Mutations in a nanobody modelled against a Caenorhabditis BolA-like protein

The starting design was a 124-residue nanobody (VHH), placed against a helix and a neighbouring strand of a BolA-like protein from Caenorhabditis. All structures and binding outcomes below were predicted by computation; none was measured.

Target sequence: MSSPADRVKTLLEEAIKPEKLNVIDESGGCEGFKFRILIIAEAFAGKRTLQNHRIVQEALAPIMKETHALTICAYAPEKWNQMTTEDREVAGCLDLAEGI

Starting binder sequence: QVQLVESGGGSVQAGGSLRLSCAASGSTFDDTMMAWFRQAPGKGREGVAVILVYAFYADAVKGRFTISQDNAKNTLYLQMNSLKPEDTAMYYCAAVGEDGTSFSLEAEAEYAYWGQGTQVTVSS

Predicted complex (target, then binder):
């Protein structure tokens, strides 16, 4: 039996083939799923932030009826590597990068 | 810059319907996440519906309200059916800034652009 976070990881790995992926499940109780996602993939190169958001949401189609909230940090590897610690914090993505 | 103008508010009796519109200028809906928020007197502003690829709704309105977009007209809609007195509020259209990362009804701070609001009053 896969956890909700494992289902998210599987969907993103199959659809986007990220170089780095971290999924934090912040769901609690009966309000549906809440996920915070850091995803680093070449598929995001040259795209605007909301385009990357669309790509992620499309990949997560099977679980979207159960999802209450998503926070998505989606960057191409080159963009992510150029971001300083402060850049990542301002974007709200620093804690998602821990252990990566 | 993005400017948002709401319309379609008014007074109706409980059980009635209204359709709110939000006309956007200066951007396209292809590239933004949009939402409806509402604020009743003496209360904080709360998320009602948000849409990008998928739509989310507050529990209190699920099944009764429908959010939709018409990209050709750069217009966001909220169809409000089976209205209740508890739906009485000022309704605001909002759009995220270019760097928004959150897709939720609780992410008010992510919305950089707001309309002036349109009043909805539902009498019993």
């Amino acid at each position: 039996m896969s956890s909700p976070a494992d289902r998210v990881k599987t969907l993103l790995e199959e659809a986007i083939k990220p170089e780095k992926l971290n999924v934090i499940d912040e769901s609690g109780g009966c309000e549906g799923f809440k996920f915070r996602i850091l995803i680093i993939a070449e598929a995001f190169a040259g795209k605007r932030t909301l385009q990357n958001h669309r790509i992620v949401q499309e990949a997560l189609a099977p679980i979207m009826k159960e999802t209450h909230a998503l926070t998505i940090c989606a960057y191409a590897p080159e963009k992510w590597n150029q971001m300083t610690t402060e850049d990542r914090e301002v974007a709200g993505c620093l804690d998602l990068a821990e252990g990566i | 810059q993005v400017q948002l103008v709401e319309s379609g508010g008014g007074s109706v009796q409980a059980g009635g319907s209204l359709r709110l519109s939000c006309a956007a200028s200066g951007s396209t809906f292809d590239d933004t996440m949009m939402a409806w928020f509402r604020q009743a007197p003496g209360k904080g502003r709360e998320g009602v519906a948000v849409i990008l690829v998928y739509a989310f709704y507050a529990d209190a309105v699920k099944g009764r309200f429908t959010i939709s977009q018409d990209n050709a007209k750069n217009t966001l809609y909220l169809q409000m059916n089976s209205l209740k007195p508890e739906d009485t509020a000022m309704y605001y259209c909002a759009a995220v800034g270019e760097d928004g990362t959150s897709f939720s009804l609780e992410a008010e701070a992510e919305y950089a652009y707001w309309g002036q609001g349109t009043q909805v009053t539902v009498s019993s």

Residues were numbered sequentially along each chain, without an antibody numbering scheme. In the binder's CDR2, Leu52, Val53 and Tyr54 lay along the target helix around Arg54 and Gln57, while Phe56 rested against target Met64, Thr67, His68 and Ala69. In CDR3, Val96 touched target Leu50, and the backbones of Thr101 and Phe103 paired with the target strand at Ile72 and Leu70. Salt bridges joined binder Asp31 to target Arg48 and binder Glu106 to target Lys34. Each mutant was made from the best design so far and compared with it.

Mutant 1. Introduced into this binder, p.Glu98Met + p.Phe103Asn was a neutral change for predicted binding. In CDR3, Met98 packed against target Arg48, which the glutamate had only grazed. Asn103 lost the phenylalanine's packing on target Gln57 and its backbone bond to Leu70, and binder Thr101 let go of target Ile72. Gains and losses may have cancelled, and neither mutation was kept.

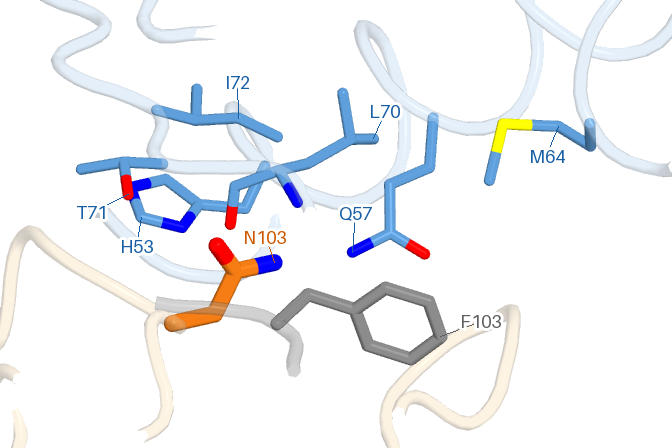
The p.Phe103Asn site near target Gln57, Leu70 and Thr71, with the old side chain gray, the new one orange and target residues blue. Only one of the repeated predictions is pictured each time, with dashes for its possible hydrogen bonds; a bond that most other predictions lack is treated as absent in the text.

Mutant 2. For p.Val96Phe + p.Glu98Val, the computed call was that binding was flat. Phe96 packed on target Leu50, as valine had, and Val98 formed a backbone hydrogen bond to target Thr49. The larger aromatic side chain was accommodated but found no new partner. The starting design was retained.

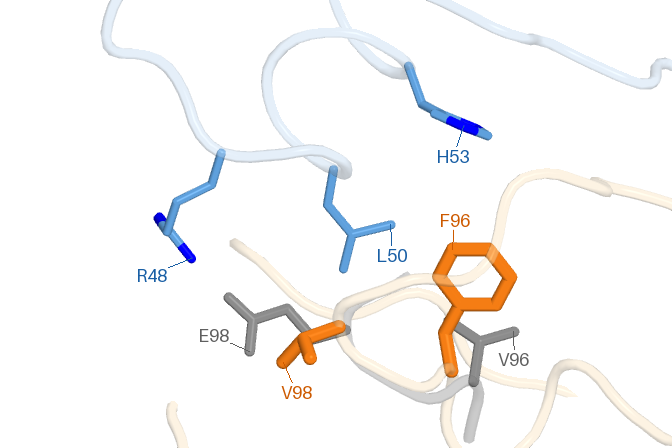
The p.Val96Phe + p.Glu98Val sites with target Arg48, Leu50 and His53.

Mutant 3. With p.Thr101Gly + p.Ser102Ala, the predicted affinity stayed about where it was. Gly101 kept the backbone bond to target His53 but lost that to Ile72, and Ala102 lacked the hydroxyl that had bonded to target Thr71. New hydrogen bonds, from binder Asp59 to target His68 and binder Gly100 to target Thr49, may have compensated. The original strand pairing appeared dispensable, and the mutant was set aside.

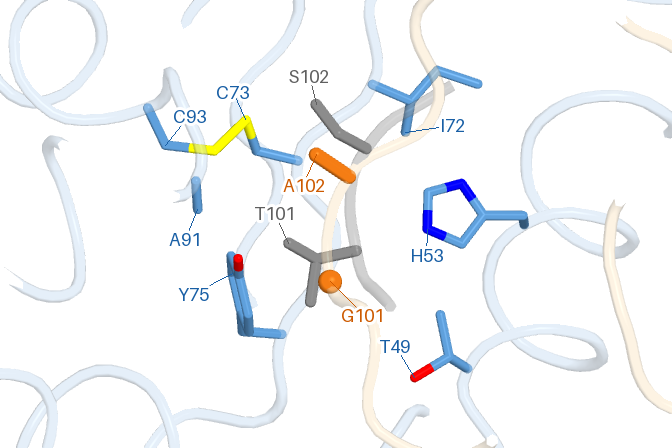
The p.Thr101Gly + p.Ser102Ala sites near target His53, Ile72, Cys73 and Ala91, with the old binder laid onto the new pose.

Mutant 4. Under p.Phe56Asn + p.Phe103Thr, predicted affinity went down. The complex could not be placed reliably, so no new contacts could be read. Small polar residues had replaced the CDR2 ring lying against target Met64 and Ala69 and the CDR3 ring lying against target Gln57. Because mutant 1 had tolerated a polar residue at binder position 103, the loss of Phe56 was the likelier cause, although it was not tested alone. The pair was discarded.

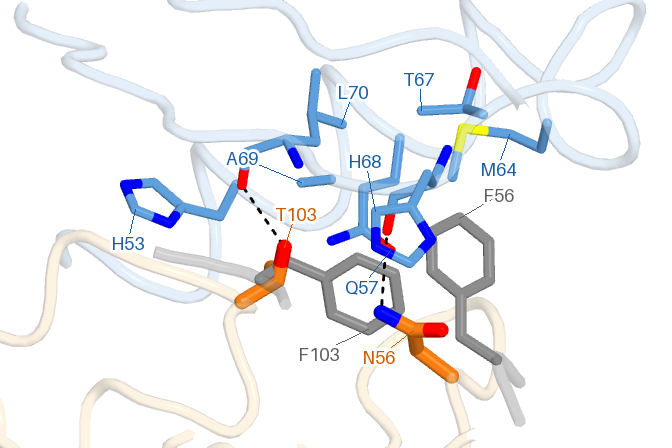
The p.Phe56Asn + p.Phe103Thr sites with target Gln57, Met64, His68, Ala69 and Leu70.

Mutant 5. The p.Ser104Pro variant was predicted to engage the target about as strongly as the best design so far. Ser104 in CDR3 had packed on target Ala69, whereas proline only brushed Leu70 and Thr71. The hydrogen bonds from binder residues 101 to 103 to that strand disappeared, while binder Phe56 gained contact with target Leu70. Again the original pairing seemed to matter little. Proline was not adopted.

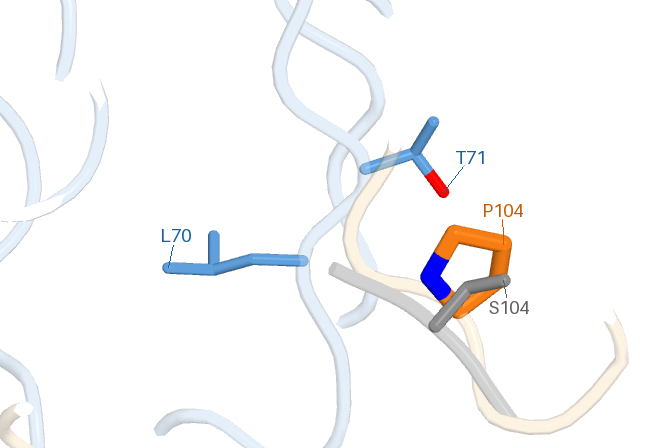
The p.Ser104Pro site with target Leu70 and Thr71, with the old binder laid onto the new pose.

Mutant 6. In the model, p.Leu52Phe + p.Phe103Ser was neutral for binding. Phe52 packed on target Leu50, His53 and Arg54, giving up the leucine's contact with Gln57. Ser103 hydrogen-bonded to that glutamine in place of the former aromatic packing, but the backbone bond from binder Val53 to it was lost. This exchange of contacts brought no clear benefit and was not kept.

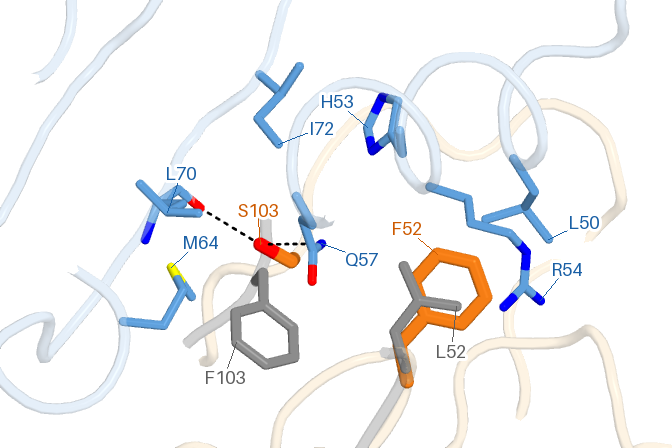
The p.Leu52Phe + p.Phe103Ser sites with target Leu50, His53, Arg54 and Gln57.

Mutant 7. The prediction for p.Asp30His + p.Tyr54Asn was essentially unchanged binding. Binder position 30, in CDR1, had no stable target contact with either residue. In CDR2, Asn54 kept contact with target Met64, lost Ala61, and hydrogen-bonded to Gln57 where tyrosine had packed. An amide suits a glutamine partner and may have made up for the missing ring. The starting design remained the best so far.

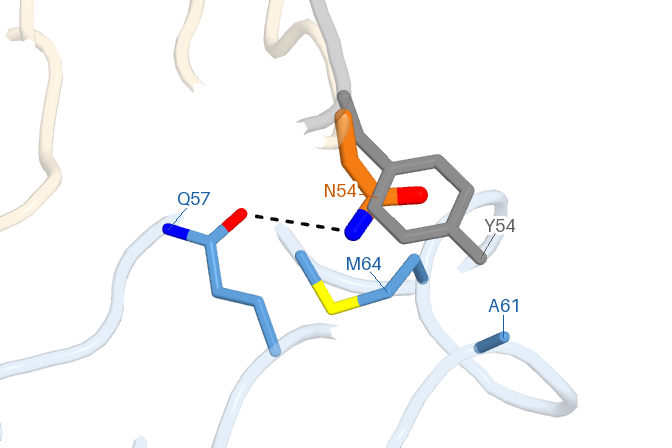
The p.Tyr54Asn site with target Gln57, Ala61 and Met64.

Mutant 8. With p.Val96Met, the predicted affinity of the binder for the target rose. This CDR3 residue packed on target Leu50 both before and after, so the contacts alone did not explain the gain. The flexible, unbranched methionine may have fitted the leucine better than either valine or the rigid phenylalanine of mutant 2. Met96 was carried forward.

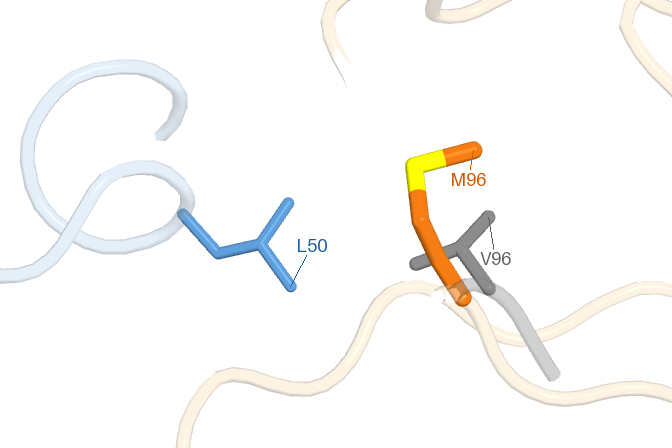
The p.Val96Met site with target Leu50.

Mutant 9. Under p.Thr32Tyr + p.Gly100Ala, computed affinity held steady. Tyr32 in CDR1 was as marginal a partner for target Leu50 as threonine had been. Ala100 in CDR3 made a backbone hydrogen bond to target His53, which glycine had only skimmed. The added bulk provided no new packing, and the pair was left out.

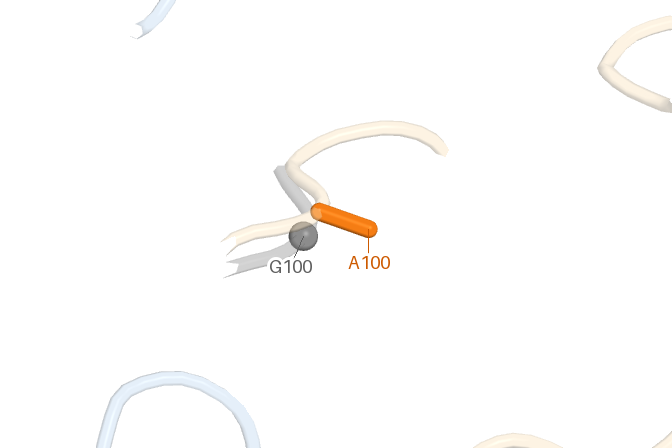
The p.Gly100Ala site, with no target residue close enough to be drawn.

Mutant 10. The p.Met33Ala + p.Ala107Asn variant was predicted to engage the target more strongly than the best design so far. Met33 in CDR1 had packed on target Leu50 and His53, whereas alanine hardly reached Leu50. Asn107 gave CDR3 a hydrogen bond to the backbone of target Val90, where alanine had made no lasting contact. The pose shifted: binder Thr101 released target His53 and Ile72, binder Phe56 traded target Thr67 for Gln57 and Leu70, and binder Asp59 bonded to target His68. Removing bulk may have let the binder resettle while the amide secured it, but the two effects were not separated. Both mutations were carried forward.

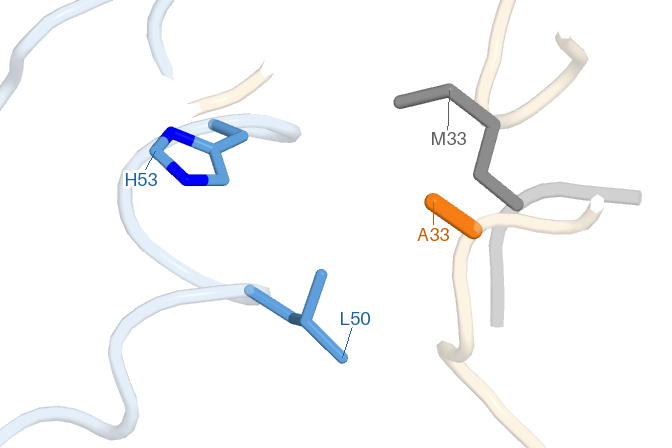
The p.Met33Ala site with target Leu50 and His53.

Mutant 11. Introduced into this updated binder, p.Thr32Tyr + p.Gly100Ala was a setback for predicted binding. Tyr32 again only grazed target Leu50. Gly100 had by now acquired a backbone bond to target Thr49, which Ala100 lost. The backbone bond from binder Phe103 to target His53 also went, as did the packing of binder Phe56 on target Gln57. The pair had been neutral in mutant 9, suggesting that its effect depended on the pose. It was rejected.

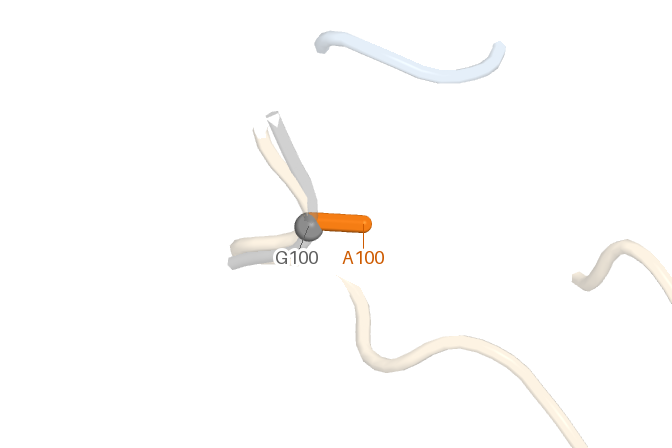
The p.Gly100Ala site in the updated binder, with no target residue close enough to be drawn.

Mutant 12. For p.Thr101Pro, the computed call was that binding was down. Proline kept the threonine's backbone bond to target Tyr75 but packed on Ala91 instead of the tyrosine. Binder Ser102 lost its own packing on that alanine. Despite new contacts elsewhere, including binder Lys62 with target His68, the rigid ring may have constrained this part of CDR3 unfavorably. Thr101 was retained.

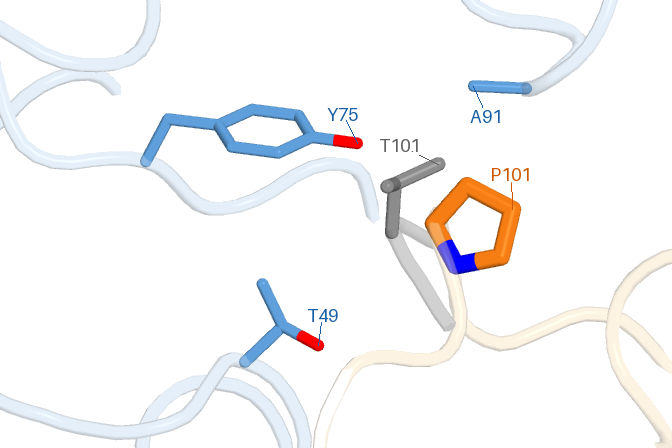
The p.Thr101Pro site with target Thr49, Tyr75 and Ala91.

Mutant 13. With p.Asp31Tyr + p.Ser102Val, predicted affinity fell sharply. Tyr31 in CDR1 packed on target Gln51, whereas aspartate had lain loosely near Arg48, Leu50 and Arg54. Ser102 had packed on target Cys73 and Ala91 and bonded to the Ala91 backbone; valine, branched and without a hydroxyl, lost these contacts. CDR3 reverted to its original strand pairing, and binder Phe56 lost target Gln57, Ala69 and Leu70. Alanine at binder position 102 had been tolerated in mutant 3, so serine may have mattered only after the shift, or the bulk of valine or tyrosine may have been responsible. Neither mutation was kept.

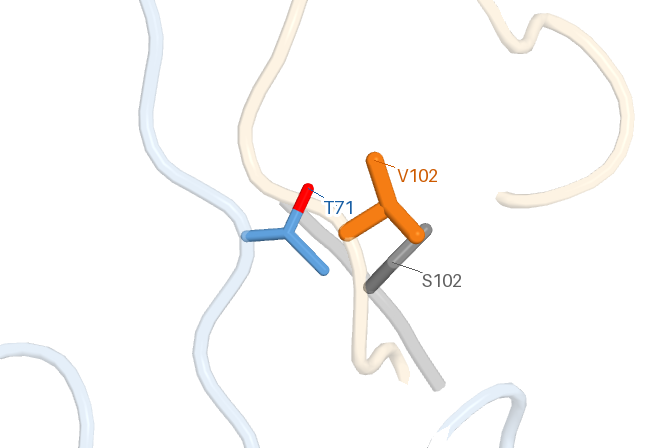
The p.Ser102Val site with target Thr71, with the old binder laid onto the new pose.

Mutant 14. Under p.Leu52Asp + p.Gly100Ala, predicted affinity went up. Leu52 had packed on target His53, Arg54 and Gln57. Asp52 formed a salt bridge with the arginine and a hydrogen bond with the glutamine, a good chemical match for this polar helix face. Ala100 preserved the backbone bond to target Thr49, though some packing was lost elsewhere, including binder Val53 on target Glu58. The aspartate was the more plausible source of the gain, but it was not isolated. Both mutations were carried forward.

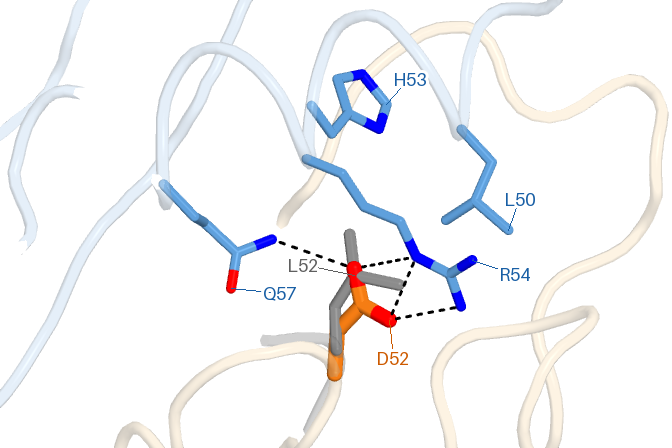
The p.Leu52Asp site with target Leu50, His53, Arg54 and Gln57.

Mutant 15. The p.Thr101Pro variant of this binder was predicted to engage the target less strongly than the best design so far. As in mutant 12, proline kept the backbone bond to target Tyr75 and packed on Ala91, while binder Ser102 lost its packing there. The repetition suggested that proline disturbed the seating of its neighbour. It was again rejected.

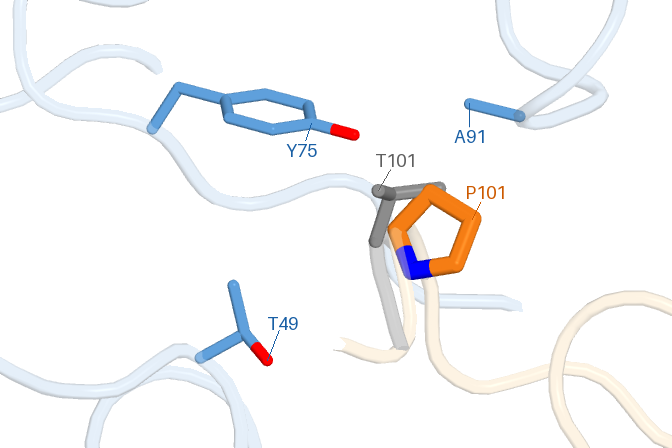
The p.Thr101Pro site in the Asp52 binder, with target Thr49, Tyr75 and Ala91.

Mutant 16. Introduced together, p.Asp52Leu + p.Thr101Pro was a setback for modelled binding. Leu52 packed along the target helix but could make neither the salt bridge to Arg54 nor the hydrogen bond to Gln57. Pro101 contacted target Tyr75 and Ala91 as before, and backbone bonds from binder Asp30 to target Arg54 and binder Tyr57 to target His68 were lost. Proline alone had already been unfavorable, so the cost of the reversion was uncertain. The pair was discarded.

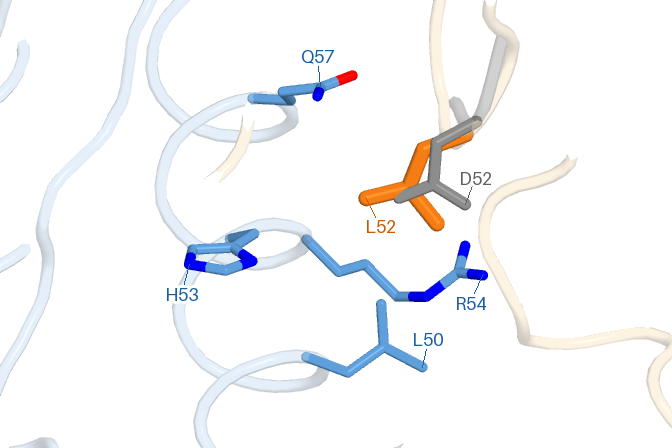
The p.Asp52Leu site with target Leu50, His53, Arg54 and Gln57.

The best design overall was mutant 14, which carried p.Met33Ala + p.Leu52Asp + p.Val96Met + p.Gly100Ala + p.Ala107Asn. Its predicted binding was far better than that of the starting design, and its interface was modelled with confidence.

Final binder sequence: QVQLVESGGGSVQAGGSLRLSCAASGSTFDDTAMAWFRQAPGKGREGVAVIDVYAFYADAVKGRFTISQDNAKNTLYLQMNSLKPEDTAMYYCAAMGEDATSFSLENEAEYAYWGQGTQVTVSS

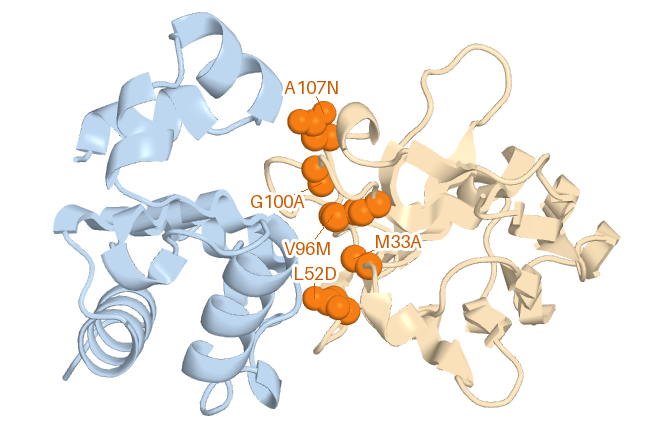
The whole final complex, with the target pale blue, the binder pale orange and side chains that differ from the start as orange spheres.

For this target, the predictions favored a CDR2 that combined polar and aromatic chemistry. Binder Asp52 matched target Arg54 and Gln57, Val53 and Tyr54 lay along the same helix, and the Phe56 ring covered target Met64, His68, Ala69 and Leu70. Acidic binder residues at 59 and 106 paired with target Lys34.

In CDR3, the predictions favored methionine at 96, which had packed on target Leu50, and a small polar serine at 102 against target Ala91. Asparagine at 107, bonding to the target Val90 backbone, was favored together with a small residue at 33 in CDR1. Backbone bonds from binder residues 100, 101 and 103 to target Thr49, Tyr75, His53 and Ile72 completed this side of the interface.

The clearest thing to avoid in the binder was proline at 101. The predictions also disfavored small polar residues at both 56 and 103 and, in the shifted pose, Tyr31 with Val102 or Tyr32 with Ala100.